# Design review: a nanobody against the tazA carrier domain

The target is the carrier domain of the non-reducing polyketide synthase tazA from *Aspergillus terreus*.

Target sequence: SKVPGIVVEVLAELSGVEPDAIKMSTKLADIGIDSLVGMEMVHDLESKCECSLDMDEMAEVVTVNDVVQCVHKTL

Starting nanobody, numbered sequentially along the chain: QLQLVESGGGLVQAGGSMRLSCAASRNVIDYIMGWHRQAPGKQRELVAKIFSGGANYADSVKGRFTISRDNTKNTVYLQMNSLKVEDTAVYYCAARRLGEREYYWGQGTQVTVSS

Backbone model:
């Protein structure tokens, strides 16, 4: 599967929001992904994508697309 | 295994106030607790969540709604002030244990704001 699909799946699981409601432009804060839940997000993404994410970059993400781009950088 | 029971919904005039309660069947200190709502024809959206004293709110409710919890009663509250017609929705209590992915949901309680 592709990175955007994996990111949406992880976010839906953590937020309780339906996958169809999560768009690339969706802000993480709008679906309840704060710093605490964001750490859970990072762990899940590293596991599913078998990658190592830069925590300084992850601290600056705002939208779902930002997360997707951070994952792409590691691939 | 975790049961959530909402109460407090009903009909209220615009500008009014209402308090929702969510009673949990067990201790929820390590759960992220929250309120979501679903208006007719719309997708369910996050309203507020709380963990360990920290709370987050949707932009549409900031300054008007307050989430709080009483861990001795395993209860979470949503105080809704300055209610608007667009706040009309079914409100659901939600819980997820930190580190786990299963969500628990209440049955929902209807809030109707009339003009």
């Amino acid at each position: 599967s592709k990175v955007p699909g994996i990111v949406v799946e992880v976010l839906a699981e953590l937020s309780g929001v339906e996958p169809d409601a999560i768009k690339m432009s969706t802000k993480l804060a709008d679906i309840g992904i704060d710093s605490l839940v964001g750490m859970e997000m990072v762990h899940d993404l590293e596991s599913k994508c078998e990658c190592s994410l830069d925590m300084d970059e992850m601290a600056e993400v705002v939208t779902v697309n930002d997360v997707v781009q951070c994952v792409h950088k590691t691939l | 295994q975790l049961q959530l029971v909402e109460s407090g919904g009903g009909l209220v005039q615009a500008g009014g106030s209402m308090r929702l309660s969510c009673a949990a069947s067990r201790n929820v200190i390590d759960y992220i607790m929250g309120w979501h709502r679903q208006a007719p024809g719309k997708q369910r959206e996050l309203v507020a969540k709380i963990f360990s004293g920290g709370a987050n709110y949707a932009d549409s409710v900031k300054g008007r709604f307050t989430i709080s919890r009483d861990n001795t009663k395993n209860t979470v509250y949503l105080q809704m002030n300055s209610l608007k017609v667009e706040d009309t929705a079914v409100y659901y209590c939600a819980a997820r244990r930190l580190g786990e992915r299963e969500y628990y949901w209440g049955q929902g309680t209807q809030v109707t704001v009339s003009s």

All structures and binding outcomes here are computed predictions, not measurements.

## 1. R101Y

The binder's Arg101, in CDR3, rests against target Leu14 and forms salt bridges with Glu40 and Asp44. With R101Y, the binder is predicted to bind far less tightly. No reliable pose emerges, probably because neutral tyrosine cannot replace those charge pairs.

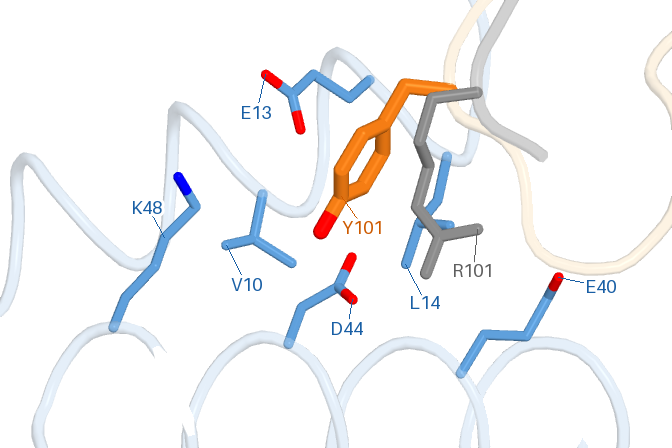
R101Y overlaid on the earlier pose, with the old side chain gray, the new one orange and target residues, including Leu14, Glu40 and Asp44, blue. These views use one predicted model apiece and draw its polar contacts as dashes; only those that persist from model to model count as bonds in the text.

## 2. G99H

Gly99 in CDR3 hydrogen-bonds through its backbone to target Glu40. If G99H is made, the binder is expected to bind much worse. Its placement becomes uncertain, suggesting that the loop needs glycine's small size or backbone freedom.

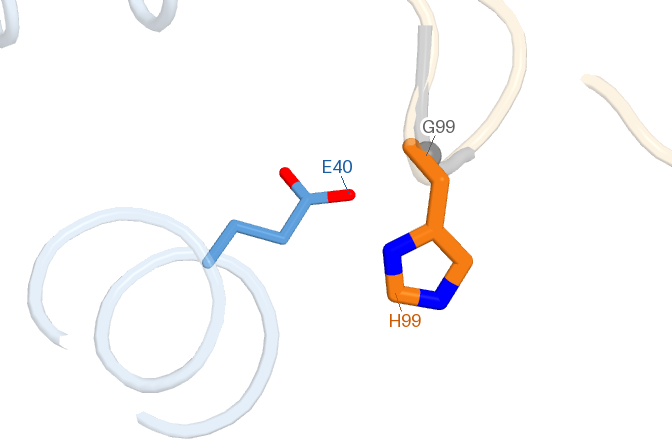
G99H beside target Glu40.

## 3. R96N

Arg96 in CDR3 lies against target Leu14, hydrogen-bonds to its backbone and forms a salt bridge with Glu40. For predicted binding, R96N is strongly detrimental. The model finds no convincing complex; short, uncharged asparagine probably cannot span both partners.

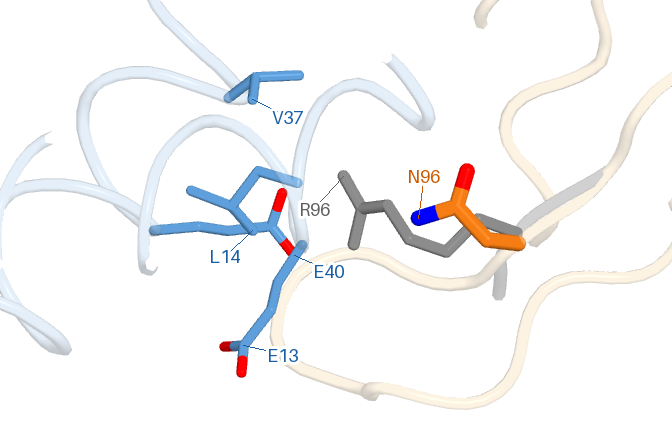
R96N overlaid on the earlier pose near target Leu14 and Glu40.

## 4. F51D

Phe51 in CDR2 contacts target Leu36. Against the starting design, F51D is predicted to make a far better binder, and it is carried forward. Asp51 still meets Leu36 but sits near the like-charged target Asp34, so the contacts do not explain the gain.

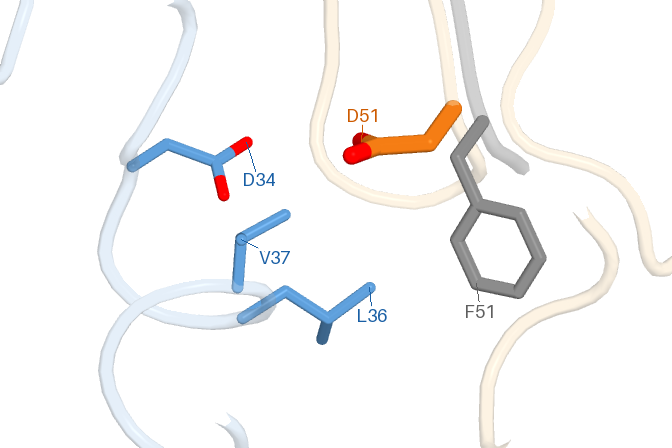
F51D beside target Asp34, Leu36 and Val37.

## 5. Y103N

Tyr103 in CDR3 covers target Leu14, Ser15 and Gly16, hydrogen-bonding to the backbones of the first two. With Y103N, modelled binding is much weaker than in the best design so far. The binder docks differently, with Asn103 against target Leu36, which suggests that the aromatic ring helps hold the earlier orientation.

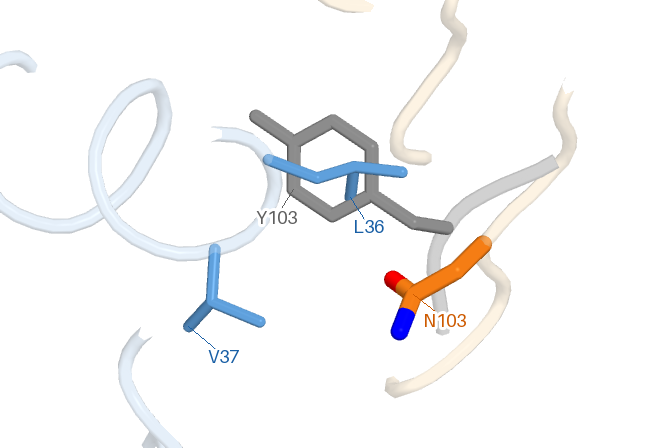
Y103N near target Leu36 and Val37, with the old binder overlaid on the new pose.

## 6. N56V/R96K

Asn56 in CDR2 grazes target Ala29, Gly32 and Asp34, while CDR3's Arg96 links target Leu14 and Glu40. If N56V/R96K is made, binding is expected to be far worse. No dependable pose results. Lysine keeps the charge but may miss arginine's hydrogen-bonding geometry, although Val56 could also be responsible.

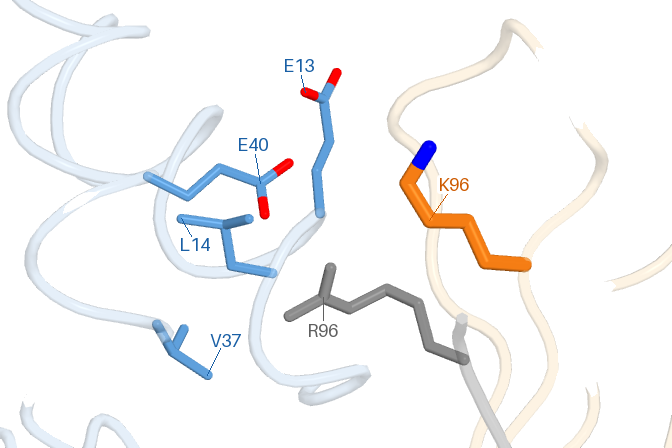
R96K near target Leu14 and Glu40.

## 7. I32W/Y103N

Ile32 in CDR1 lightly brushes target Val37 and Glu40, and CDR3's Tyr103 covers target Leu14 to Gly16. As far as computed binding goes, I32W/Y103N is highly detrimental. The binder has no clear placement. Y103N is already costly alone, so the effect of the bulky Trp32 is unresolved.

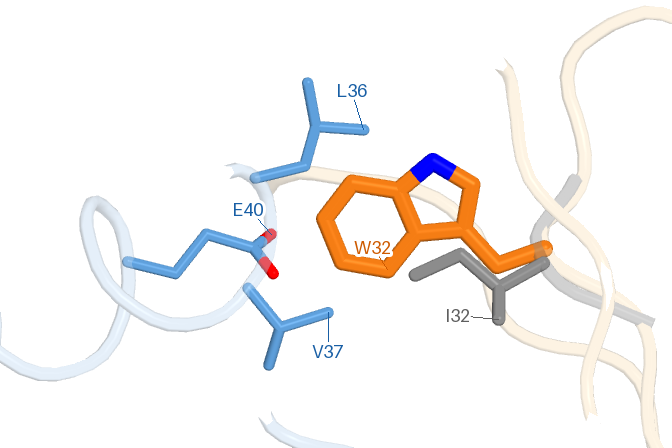
I32W overlaid on the earlier pose near target Leu36, Val37 and Glu40.

## 8. R96L

The binder's Arg96 bonds to the backbone of target Leu14 and pairs with Glu40. Against the best design so far, R96L is predicted to leave binding about the same, and it is not kept. The pose changes, placing Leu96 against target Met39. A hydrophobic contact in another orientation may offset the lost polar bonds, an option less open to asparagine or lysine.

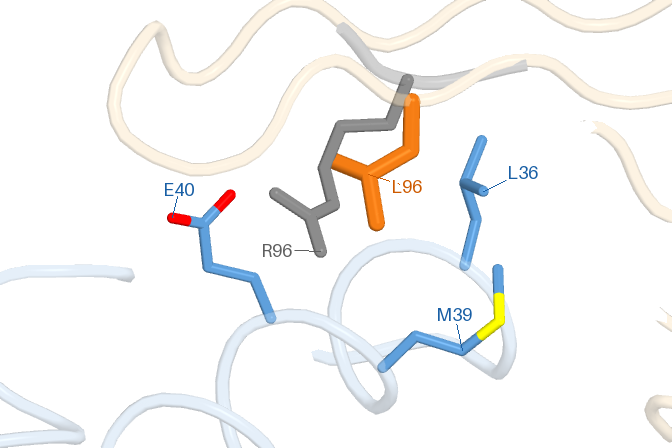
R96L near target Leu36, Met39 and Glu40, with the old binder overlaid on the new pose.

## 9. D51S/Y103H

The binder's Asp51 touches target Leu36 near Asp34, and its Tyr103 lies along target Leu14 to Gly16. With D51S/Y103H, the binder is predicted to hold the target far less tightly. The complex is poorly defined; the lost carboxylate, the smaller ring or both could be the cause.

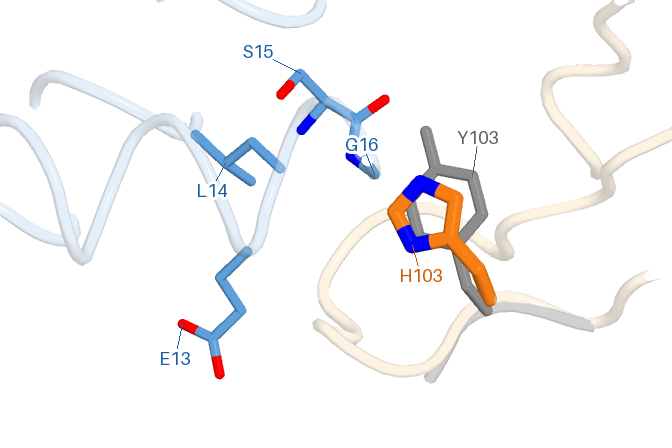
Y103H overlaid on the earlier pose beside target Glu13 to Gly16.

## 10. D51V

The binder's Asp51, next to target Leu36 and Asp34, now changes alone. If D51V is made, the binder is expected to bind much worse. No trustworthy pose remains, despite removal of the like charge. Since phenylalanine also trails aspartate, this position seems to disfavor hydrophobic side chains.

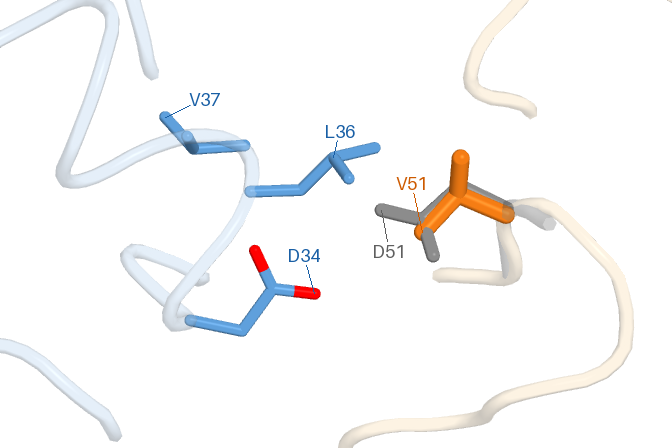
D51V overlaid on the earlier pose near target Asp34, Leu36 and Val37.

## 11. G99E/R101Y

In CDR3, Gly99 hydrogen-bonds to target Glu40, while Arg101 contacts target Glu13 and Leu14 and pairs with Glu40 and Asp44. For modelled binding, G99E/R101Y is severely detrimental. Docking is uncertain. Adding an acid while removing a base probably suits this acidic patch poorly, though R101Y alone may account for the loss.

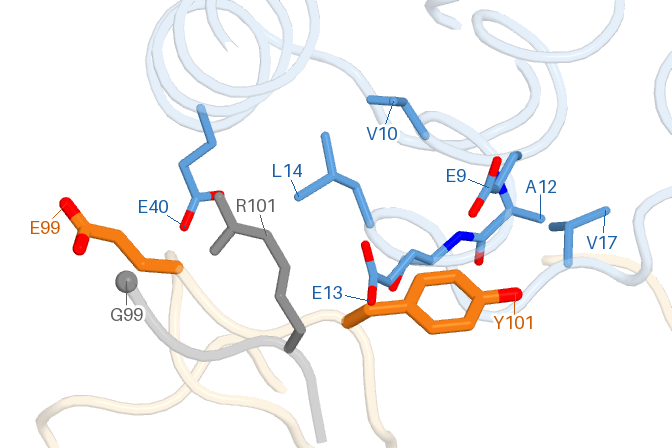
G99E/R101Y overlaid on the earlier pose near target Glu13, Leu14 and Glu40.

## 12. L98R

Leu98 in CDR3 sits against target Leu36. Compared with the best design so far, L98R is predicted to make a much poorer binder. No reliable complex emerges. Although the target is acidic nearby, Leu36 probably prefers an uncharged partner at this position.

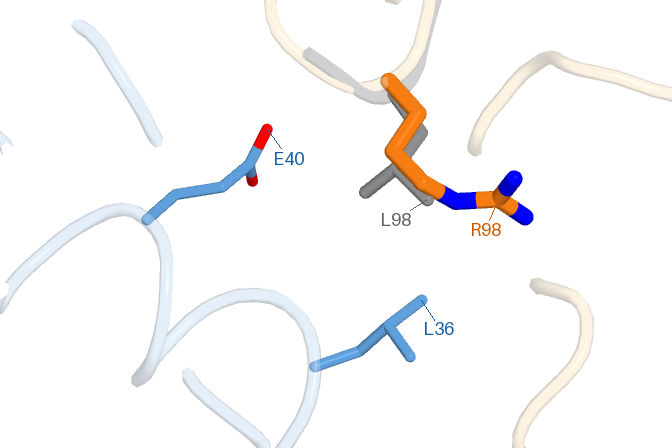
L98R overlaid on the earlier pose beside target Leu36 and Glu40.

## 13. S52Y

Ser52 in CDR2 makes only marginal contact with target Leu36. With S52Y, the binder is predicted to bind less tightly. Tyr52 likewise just skims Leu36, so the contacts leave the decline unexplained.

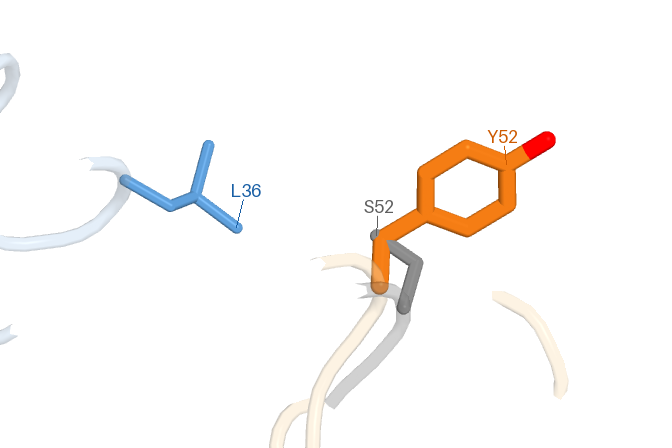
S52Y beside target Leu36.

## 14. L98Y/Y103W

In CDR3, Leu98 meets target Leu36, and Tyr103 hydrogen-bonds to the backbones of target Leu14 and Ser15. If L98Y/Y103W is made, the binder is expected to bind better, and both edits are carried forward. Tyr98 lies against Leu36 and Glu40 and hydrogen-bonds to the Leu36 backbone. Trp103 still covers Leu14 to Gly16 but bonds to the backbone of target Glu13 instead. Larger surfaces that also donate hydrogen bonds plausibly help, though neither edit is tested alone.

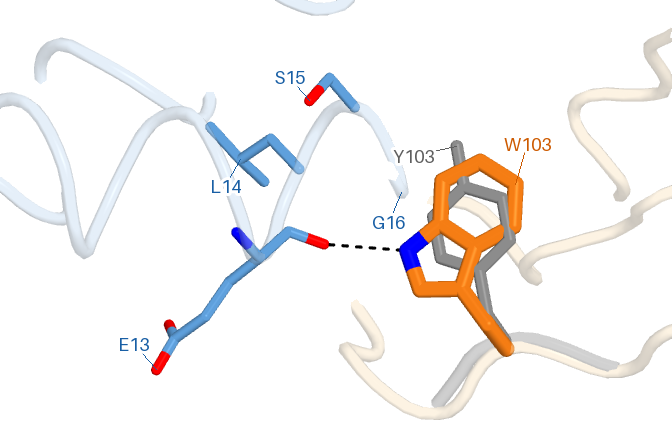
Y103W beside target Glu13, Leu14, Ser15 and Gly16.

## 15. Y98R/W103H

The binder's Tyr98 and Trp103 hydrogen-bond to the target backbone at Leu36 and Glu13, respectively. As far as predicted binding goes, Y98R/W103H is strongly detrimental. The model settles on no clear pose. As in designs 9 and 12, a smaller ring at 103 or a charge at 98 may weaken packing.

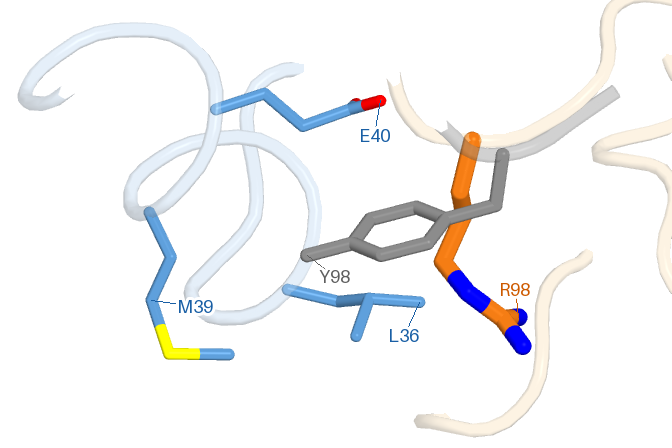
Y98R overlaid on the earlier pose near target Leu36, Met39 and Glu40.

## 16. G53I

Gly53 in CDR2 scarcely reaches target Leu36. Against the best design so far, G53I is predicted to make a better binder, and it is kept. Ile53 settles against target Asp34, Ser35 and Leu36, and the binder's Asn56 now rests on target Gly32. The branched side chain probably fills space that glycine leaves empty.

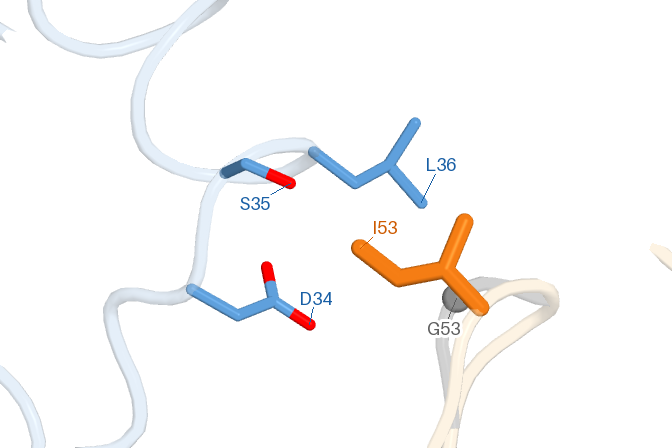
G53I beside target Asp34, Ser35 and Leu36.

## What this target wants

The best design overall carries F51D/G53I/L98Y/Y103W. It is predicted to bind far better than the start, with a confidently modelled interface.

Final sequence: QLQLVESGGGLVQAGGSMRLSCAASRNVIDYIMGWHRQAPGKQRELVAKIDSIGANYADSVKGRFTISRDNTKNTVYLQMNSLKVEDTAVYYCAARRYGEREWYWGQGTQVTVSS

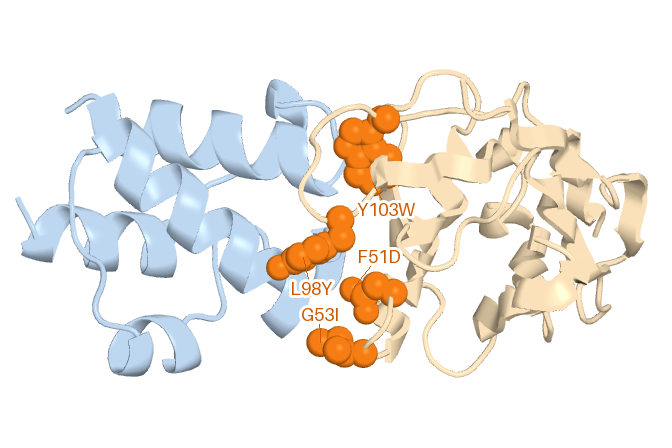
The final complex, with the target pale blue, the binder pale orange and side chains that differ from the start as orange spheres.

In CDR3, the predictions favor Arg101 facing target Glu40 and Asp44, glycine at 99, and large aromatic hydrogen-bond donors at 98 and 103, against target Leu36 and Glu13 to Gly16 respectively. Arg96 suits this pose; leucine matches it with a different docking.

In CDR2, they favor Asp51 and hydrophobic Ile53 around target Leu36. Several unedited binder residues also contribute contacts: Lys49 pairs with target Asp34, framework Arg44 pairs with target Glu18, and Trp105 rests on target Gly16.

The predictions disfavor tyrosine at 52 or 101, histidine at 99, arginine at 98, asparagine at 96 or 103, and valine or phenylalanine at 51, even though these last two avoid a like charge near target Asp34.